Amino acid changes in a minibinder designed against dTDP-4-dehydrorhamnose 3,5-epimerase

The starting design was a helical minibinder of 94 residues that lay with its second helix against dTDP-4-dehydrorhamnose 3,5-epimerase from Bacteroidota. All structures and effects on binding were computed, and none was measured.

Target: MKNQPQIIQGNIHEDERGKLFYANEFDLSEVKRYYIIEHPDTLVIRAWQAHKREQKWFQVISGSFLVAVVQPDDWENPSEKLEVREFVLNADENQILHIPGNFANGFKALKKNSRMIVFSDFSLEESSKDNFRFDSKLWFDWN

Starting design: GYDEAIATLSEAIRIAVEDDGDPTASAYFIAALLRLKRSVKKLRAADTPEERREIRQDIRRQLADAAKRFSEAVASGAISERGLALVRSLPDSQ

At one end of helix 2, binder Pro23, Thr24 and Tyr28 met a target patch comprising Val88, Asn90, Glu93 and Lys111. Farther along, binder Arg35, Arg38 and Lys41 faced the target's acidic Glu86 and Asp141.

The first mutant, T24K, replaced a threonine that rested against target Asn90 and Glu93. Predicted engagement of the target waned sharply. The complex could not be modelled reliably, possibly because the long lysine did not fit where the compact threonine had.

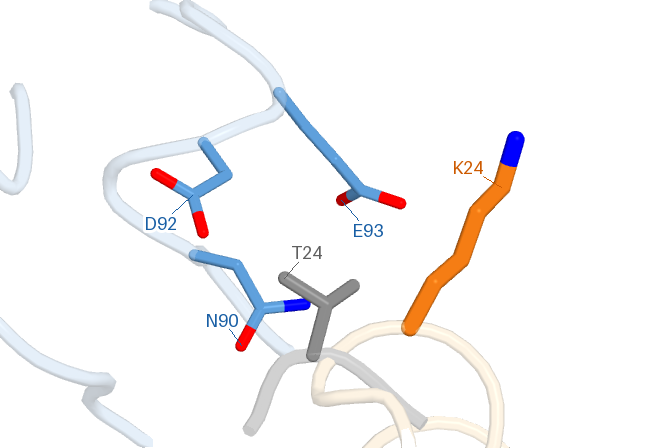
T24K near target Asn90, Asp92 and Glu93, with the old side chain in gray, the new one in orange and target residues in blue. The close-ups each come from a single predicted structure, whose polar contacts are dashed; the text follows the consensus of the predictions, so the two can differ.

R38E altered an arginine that formed a salt bridge with target Glu86 and lay against Phe140 and Asp141. If this change were made, binding would be expected to be severely compromised. No dependable pose emerged. Glutamate presumably replaced an attraction to this acidic surface with a repulsion.

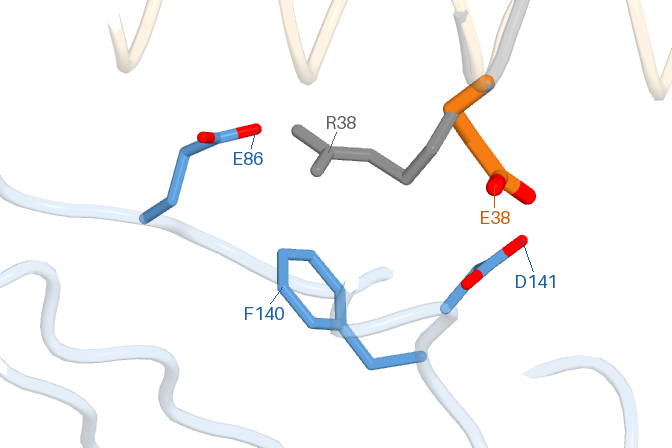
R38E, laid onto the earlier design's pose, with target Glu86, Phe140 and Asp141.

R38P put proline in place of the same arginine, the partner of target Glu86. It was predicted to strongly disfavor complex formation, and the binder's placement was again uncertain. Proline cannot form the salt bridge and, lacking a backbone amide hydrogen, may also have distorted the helix.

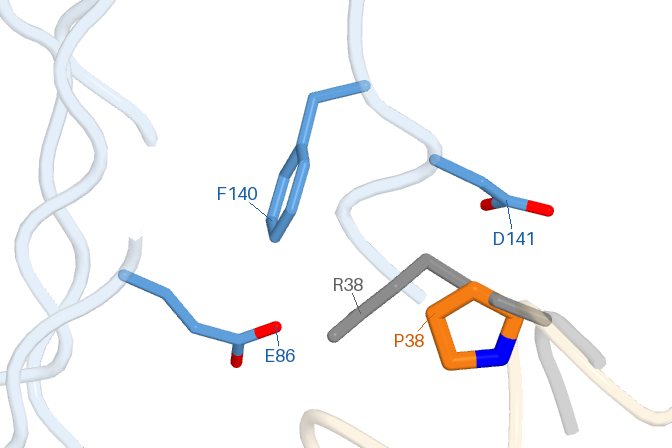
R38P, superimposed on the earlier design's pose, with target Glu86, Phe140 and Asp141.

The next mutant combined P23S, at a proline touching target Lys111, with K68G, at a helix 3 position without persistent target contact. When these changes were introduced, predicted binding improved, and the mutant became the best design so far. Binder Ser23 made a backbone hydrogen bond with Lys111, and binder Asp22 also came against that lysine. Serine may have let the start of helix 2 settle more favorably, although this mutant alone could not separate the two changes.

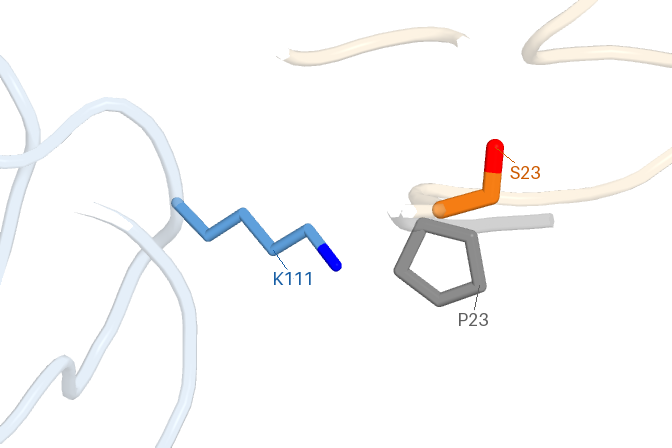
P23S beside target Lys111.

D22E lengthened the loop aspartate beside target Lys111, while R35Y replaced a helix 2 arginine paired with target Glu86. The computed effect was much weaker binding, with no trustworthy model of the complex. Loss of the charge pair was a plausible cause, but the longer loop side chain could also have contributed.

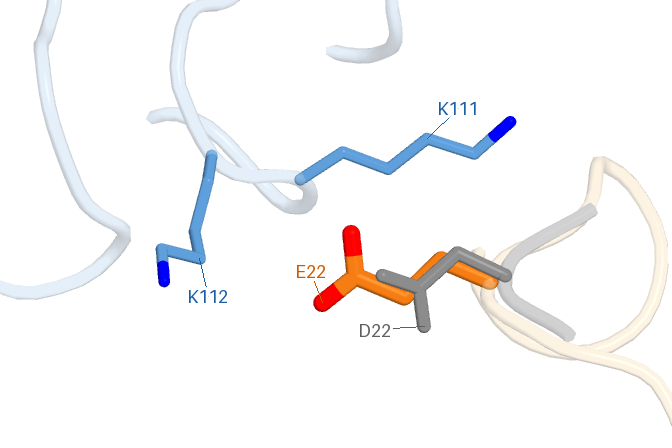
D22E near target Lys111 and Lys112.

S23P restored proline where serine had made the backbone hydrogen bond with target Lys111, leaving binder Gly68 in place. Modelled engagement of the target waned. Proline still touched Lys111, but the hydrogen bond and the contact from binder Asp22 disappeared. This reversal isolated position 23 and supported a contribution from serine to the earlier gain.

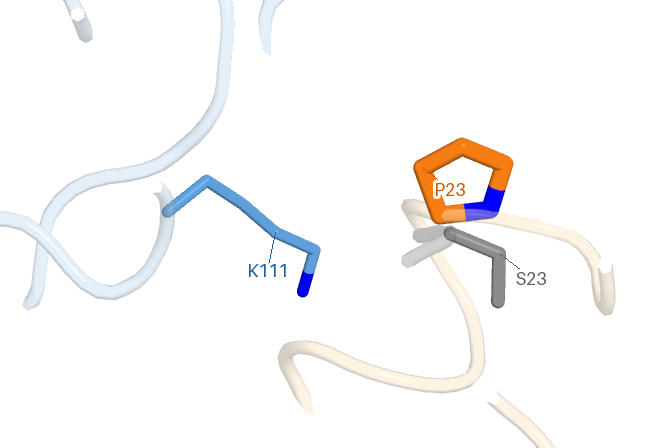
S23P beside target Lys111.

T24S and A27G each removed a methyl group from helix 2, where Thr24 met target Asn90 and Glu93 and Ala27 met target Leu110. With both made, binding would be expected to suffer. Ser24 kept the threonine's partners and added a backbone hydrogen bond with target Asp92, whereas Gly27 only grazed the surface. Binder Ser26 and Ile30 gained contacts with Lys111 and Leu110, respectively, and binder Asp22 left Lys111. Looser packing or glycine's poor helix propensity may have outweighed the gains, but neither change was tested alone.

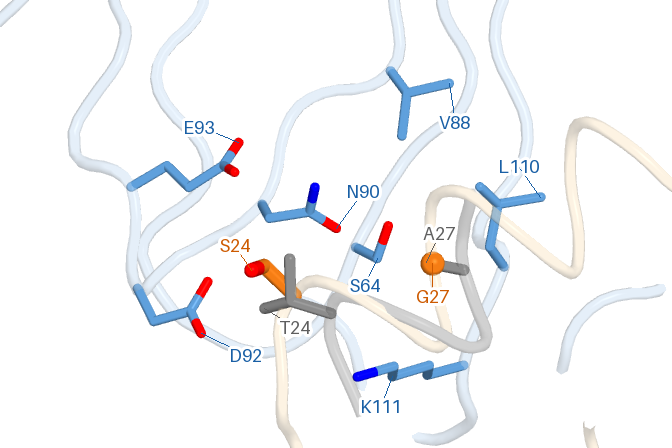
T24S and A27G with target Ser64, Val88, Asn90, Asp92, Glu93, Leu110 and Lys111.

D22N neutralized the loop aspartate that lay against target Lys111. It was predicted to leave complex formation essentially unaffected and was not carried forward. Binder Asn22 and Gly21 made backbone hydrogen bonds with Lys111, and Ser26 also hydrogen-bonded to it. The negative charge appeared dispensable, perhaps because these bonds compensated for it.

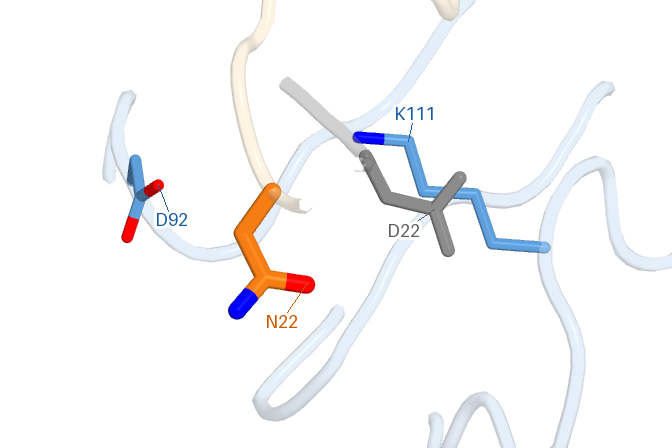
D22N with target Asp92 and Lys111, the old binder laid onto the new pose.

T24N changed the threonine against target Asn90 and Glu93, and A31W enlarged a helix 2 alanine that scarcely reached target Val88. When both entered the best design so far, computed binding declined. Asn24 met target Gly63 and Asn90, while Trp31 lay against target Leu66 and Val88 and hydrogen-bonded to Glu86. Binder Arg35 lost its salt bridge to Glu86, and Asp22 its contact with Lys111. The bulky indole may have displaced a more useful interaction, though the asparagine could share responsibility.

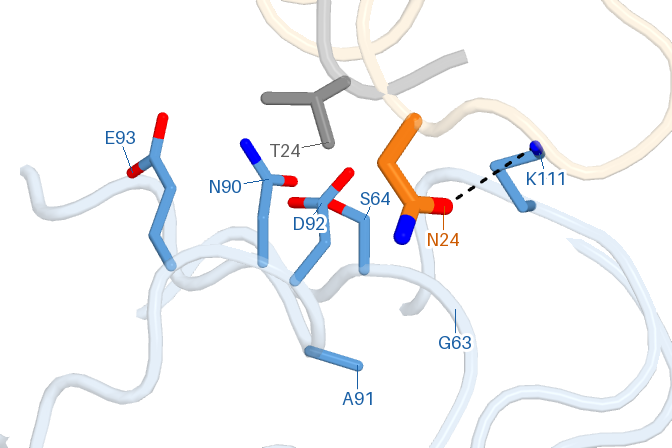
T24N among target residues including Gly63, Asn90 and Glu93.

L34Y replaced a helix 2 leucine that only brushed target Leu66 and Asn143. The predicted effect was weaker binding. Tyrosine nevertheless hydrogen-bonded to target Lys108 and fitted against Lys108, Leu110 and Asn143, so the contacts did not explain the result.

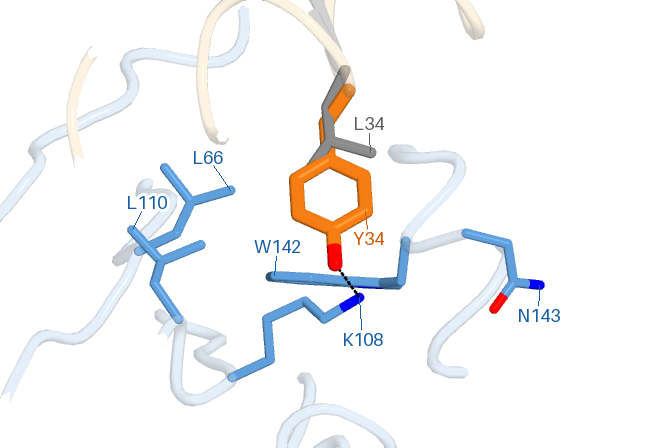
L34Y with target Leu66, Lys108, Leu110, Trp142 and Asn143.

R38A truncated the arginine that reached target Glu86, Phe140 and Asp141. Predicted engagement by this mutant waned. Alanine retained only Phe140, and binder Lys41 lost its salt bridge to Asp141. Binder Ser23 also lost its bond with Lys111, and Tyr28 its packing against Glu93. New interactions, including a salt bridge from binder Asp47 to target Lys81, apparently did not compensate. Alanine suits a helix and carries no charge, so the decline suggested that the arginine side chain itself mattered.

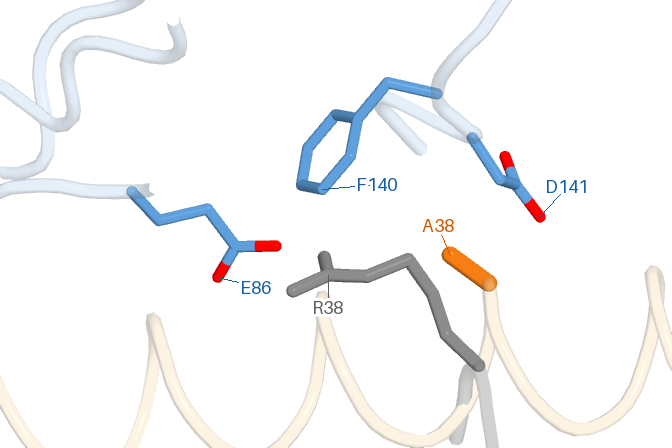
R38A with target Glu86, Phe140 and Asp141.

F29A removed an aromatic ring from helix 2 that had no lasting contact with the target. Were this change made, binding would be expected to improve, and it was carried forward. Ala29 likewise stayed clear of the target, and binder Ser23 lost its backbone hydrogen bond with Lys111. The contacts offered no explanation, although altered packing within the binder was a possibility.

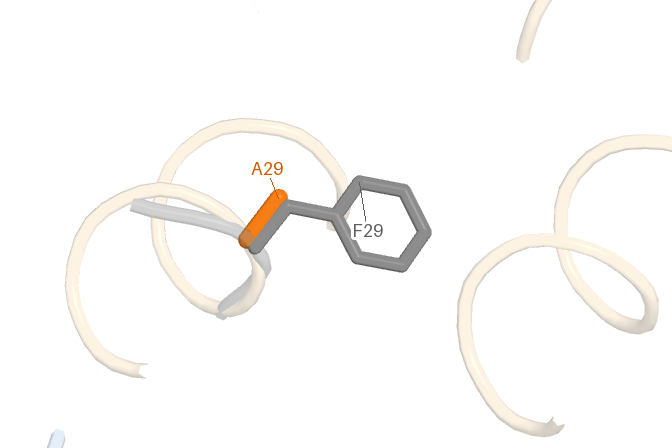
F29A, with no target residue close enough to be drawn.

A66S added a hydroxyl to a helix 3 alanine outside the interface. It was predicted to favor complex formation, and this mutant became the best design so far. Ser66 did not engage the target, but binder Ala16 and Val17 in helix 1 gained backbone hydrogen bonds with target Lys111, and Val17 met target Thr42. Contacts from binder Asp22 to Lys111 and from Leu34 to Asn143 were lost. The benefit was probably indirect, perhaps through a shift in helix 1.

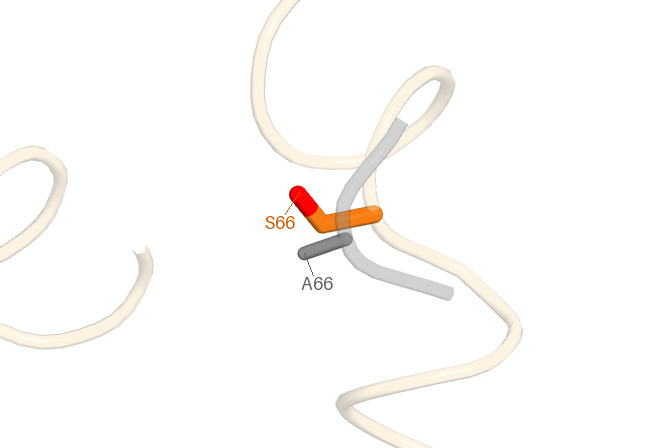
A66S, with no target residue near enough to show.

S23P was then tested in this new background, where the serine only skimmed target Ser64 and Lys111. When it was introduced, predicted binding declined steeply. Proline made only marginal contact with Lys111, and the newly gained interactions of binder Ala16 and Val17 vanished. Its rigid backbone may have constrained the adjoining loop, at greater cost now that helix 1 had these contacts to lose.

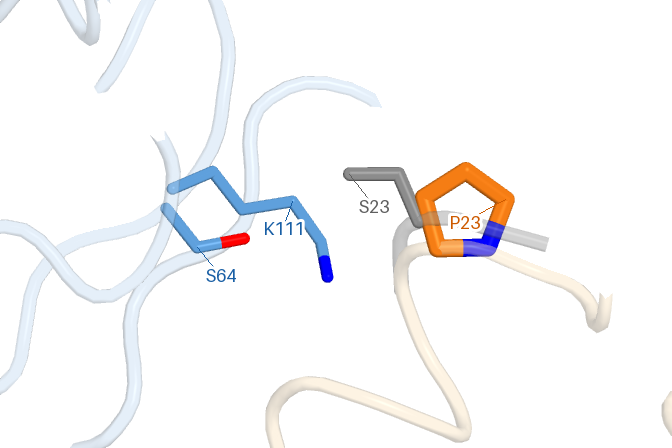
S23P with target Ser64 and Lys111.

R35Y, this time alone, replaced the arginine that formed a salt bridge with target Glu86. The computed effect was much weaker binding, and the binder could not be placed with confidence. A neutral aromatic ring apparently could not stand in for the flexible, positively charged arginine, which may also account for the earlier result with D22E.

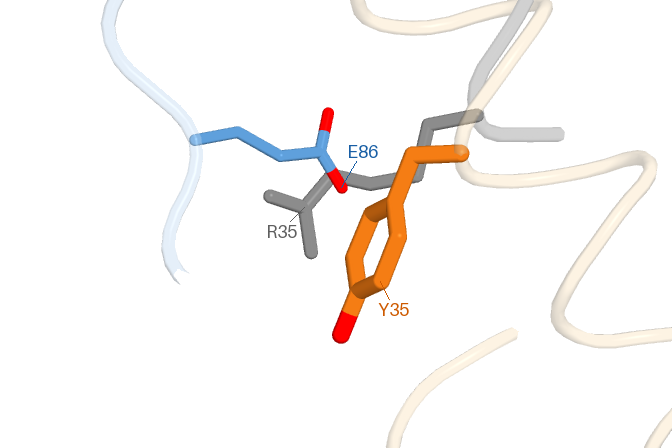
R35Y beside target Glu86.

T24H and R35H placed histidines at the threonine touching target Asn90 and Glu93 and at the arginine paired with Glu86. Modelled engagement waned greatly, leaving no reliable pose to inspect. Histidine is bulkier than threonine and, unlike arginine, mostly uncharged at neutral pH, so either change could have been responsible.

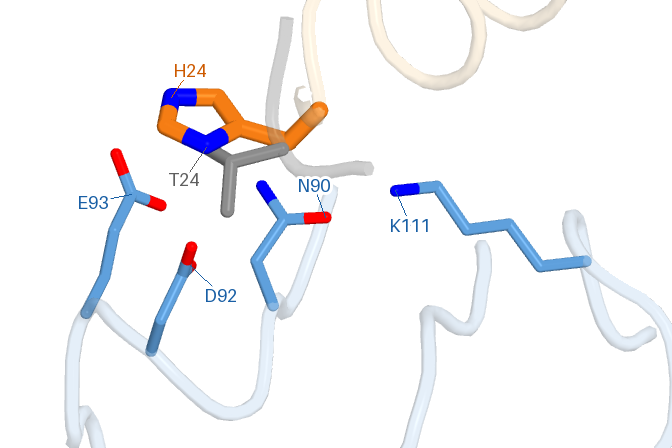
T24H with target Asn90, Asp92, Glu93 and Lys111.

D19T changed a loop aspartate that made a backbone hydrogen bond with target Lys111, and L34F enlarged a leucine lightly touching target Lys108, Leu110, Trp142 and Asn143. If both were made, binding would be expected to be compromised. Phe34 sat against Lys108, Leu110 and Asn143, but Thr19 had no consistent target contact. Binder Ala16 and Val17 lost their bonds with Lys111, and Ala27 left Leu110. As with tyrosine, added contacts at position 34 accompanied a poorer prediction, although here the loop change could have been the cause.

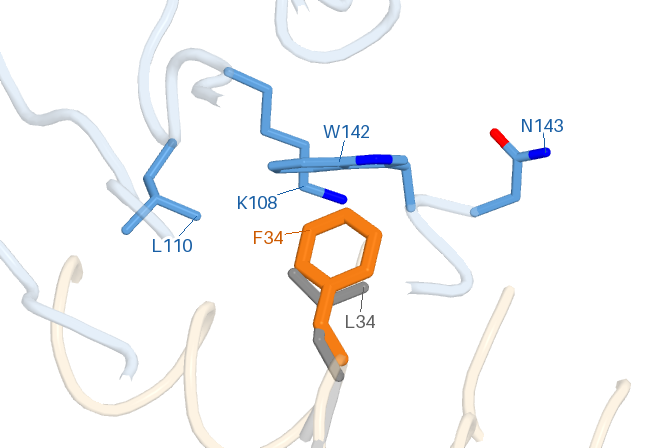
L34F with target Lys108, Leu110, Trp142 and Asn143.

The best design overall carried P23S, F29A, A66S and K68G. Its predicted binding was far better than that of the starting design, and its interface was modelled with confidence.

Final design: GYDEAIATLSEAIRIAVEDDGDSTASAYAIAALLRLKRSVKKLRAADTPEERREIRQDIRRQLADSAGRFSEAVASGAISERGLALVRSLPDSQ

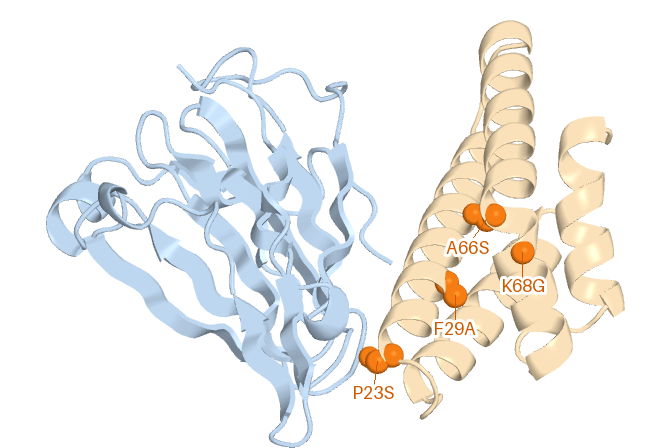
The final complex, with the target in pale blue, the binder in pale orange and side chains that differ from the start as orange spheres.

Taken together, the predictions favored long, positively charged side chains facing the target's acidic patch, with binder Arg35 and Arg38 paired with Glu86 and binder Lys41 with Asp141. Elsewhere on helix 2, the favored design kept compact Thr24 against target Asn90 and Glu93, aromatic Tyr28 against Val88 and Glu93, nonpolar Ala27 and Ile30 against Leu110, and Lys37 against Asn143. Target Lys111 was held by backbone hydrogen bonds with binder Ala16, Val17 and Asp19 and a hydrogen bond with Ser26, while binder Glu18 paired with target Lys112. Several of these positions were never varied, so their roles rested on the modelled structure alone.

The predictions also favored serine over proline at binder position 23 and, away from the interface, alanine at 29 and serine at 66. They disfavored replacing Arg35 or Arg38, putting lysine at 24 and putting tyrosine at 34. Other replacements of Thr24, glycine at 27, tryptophan at 31, phenylalanine at 34 and threonine at 19 also appeared best avoided, although each was tested only alongside another change.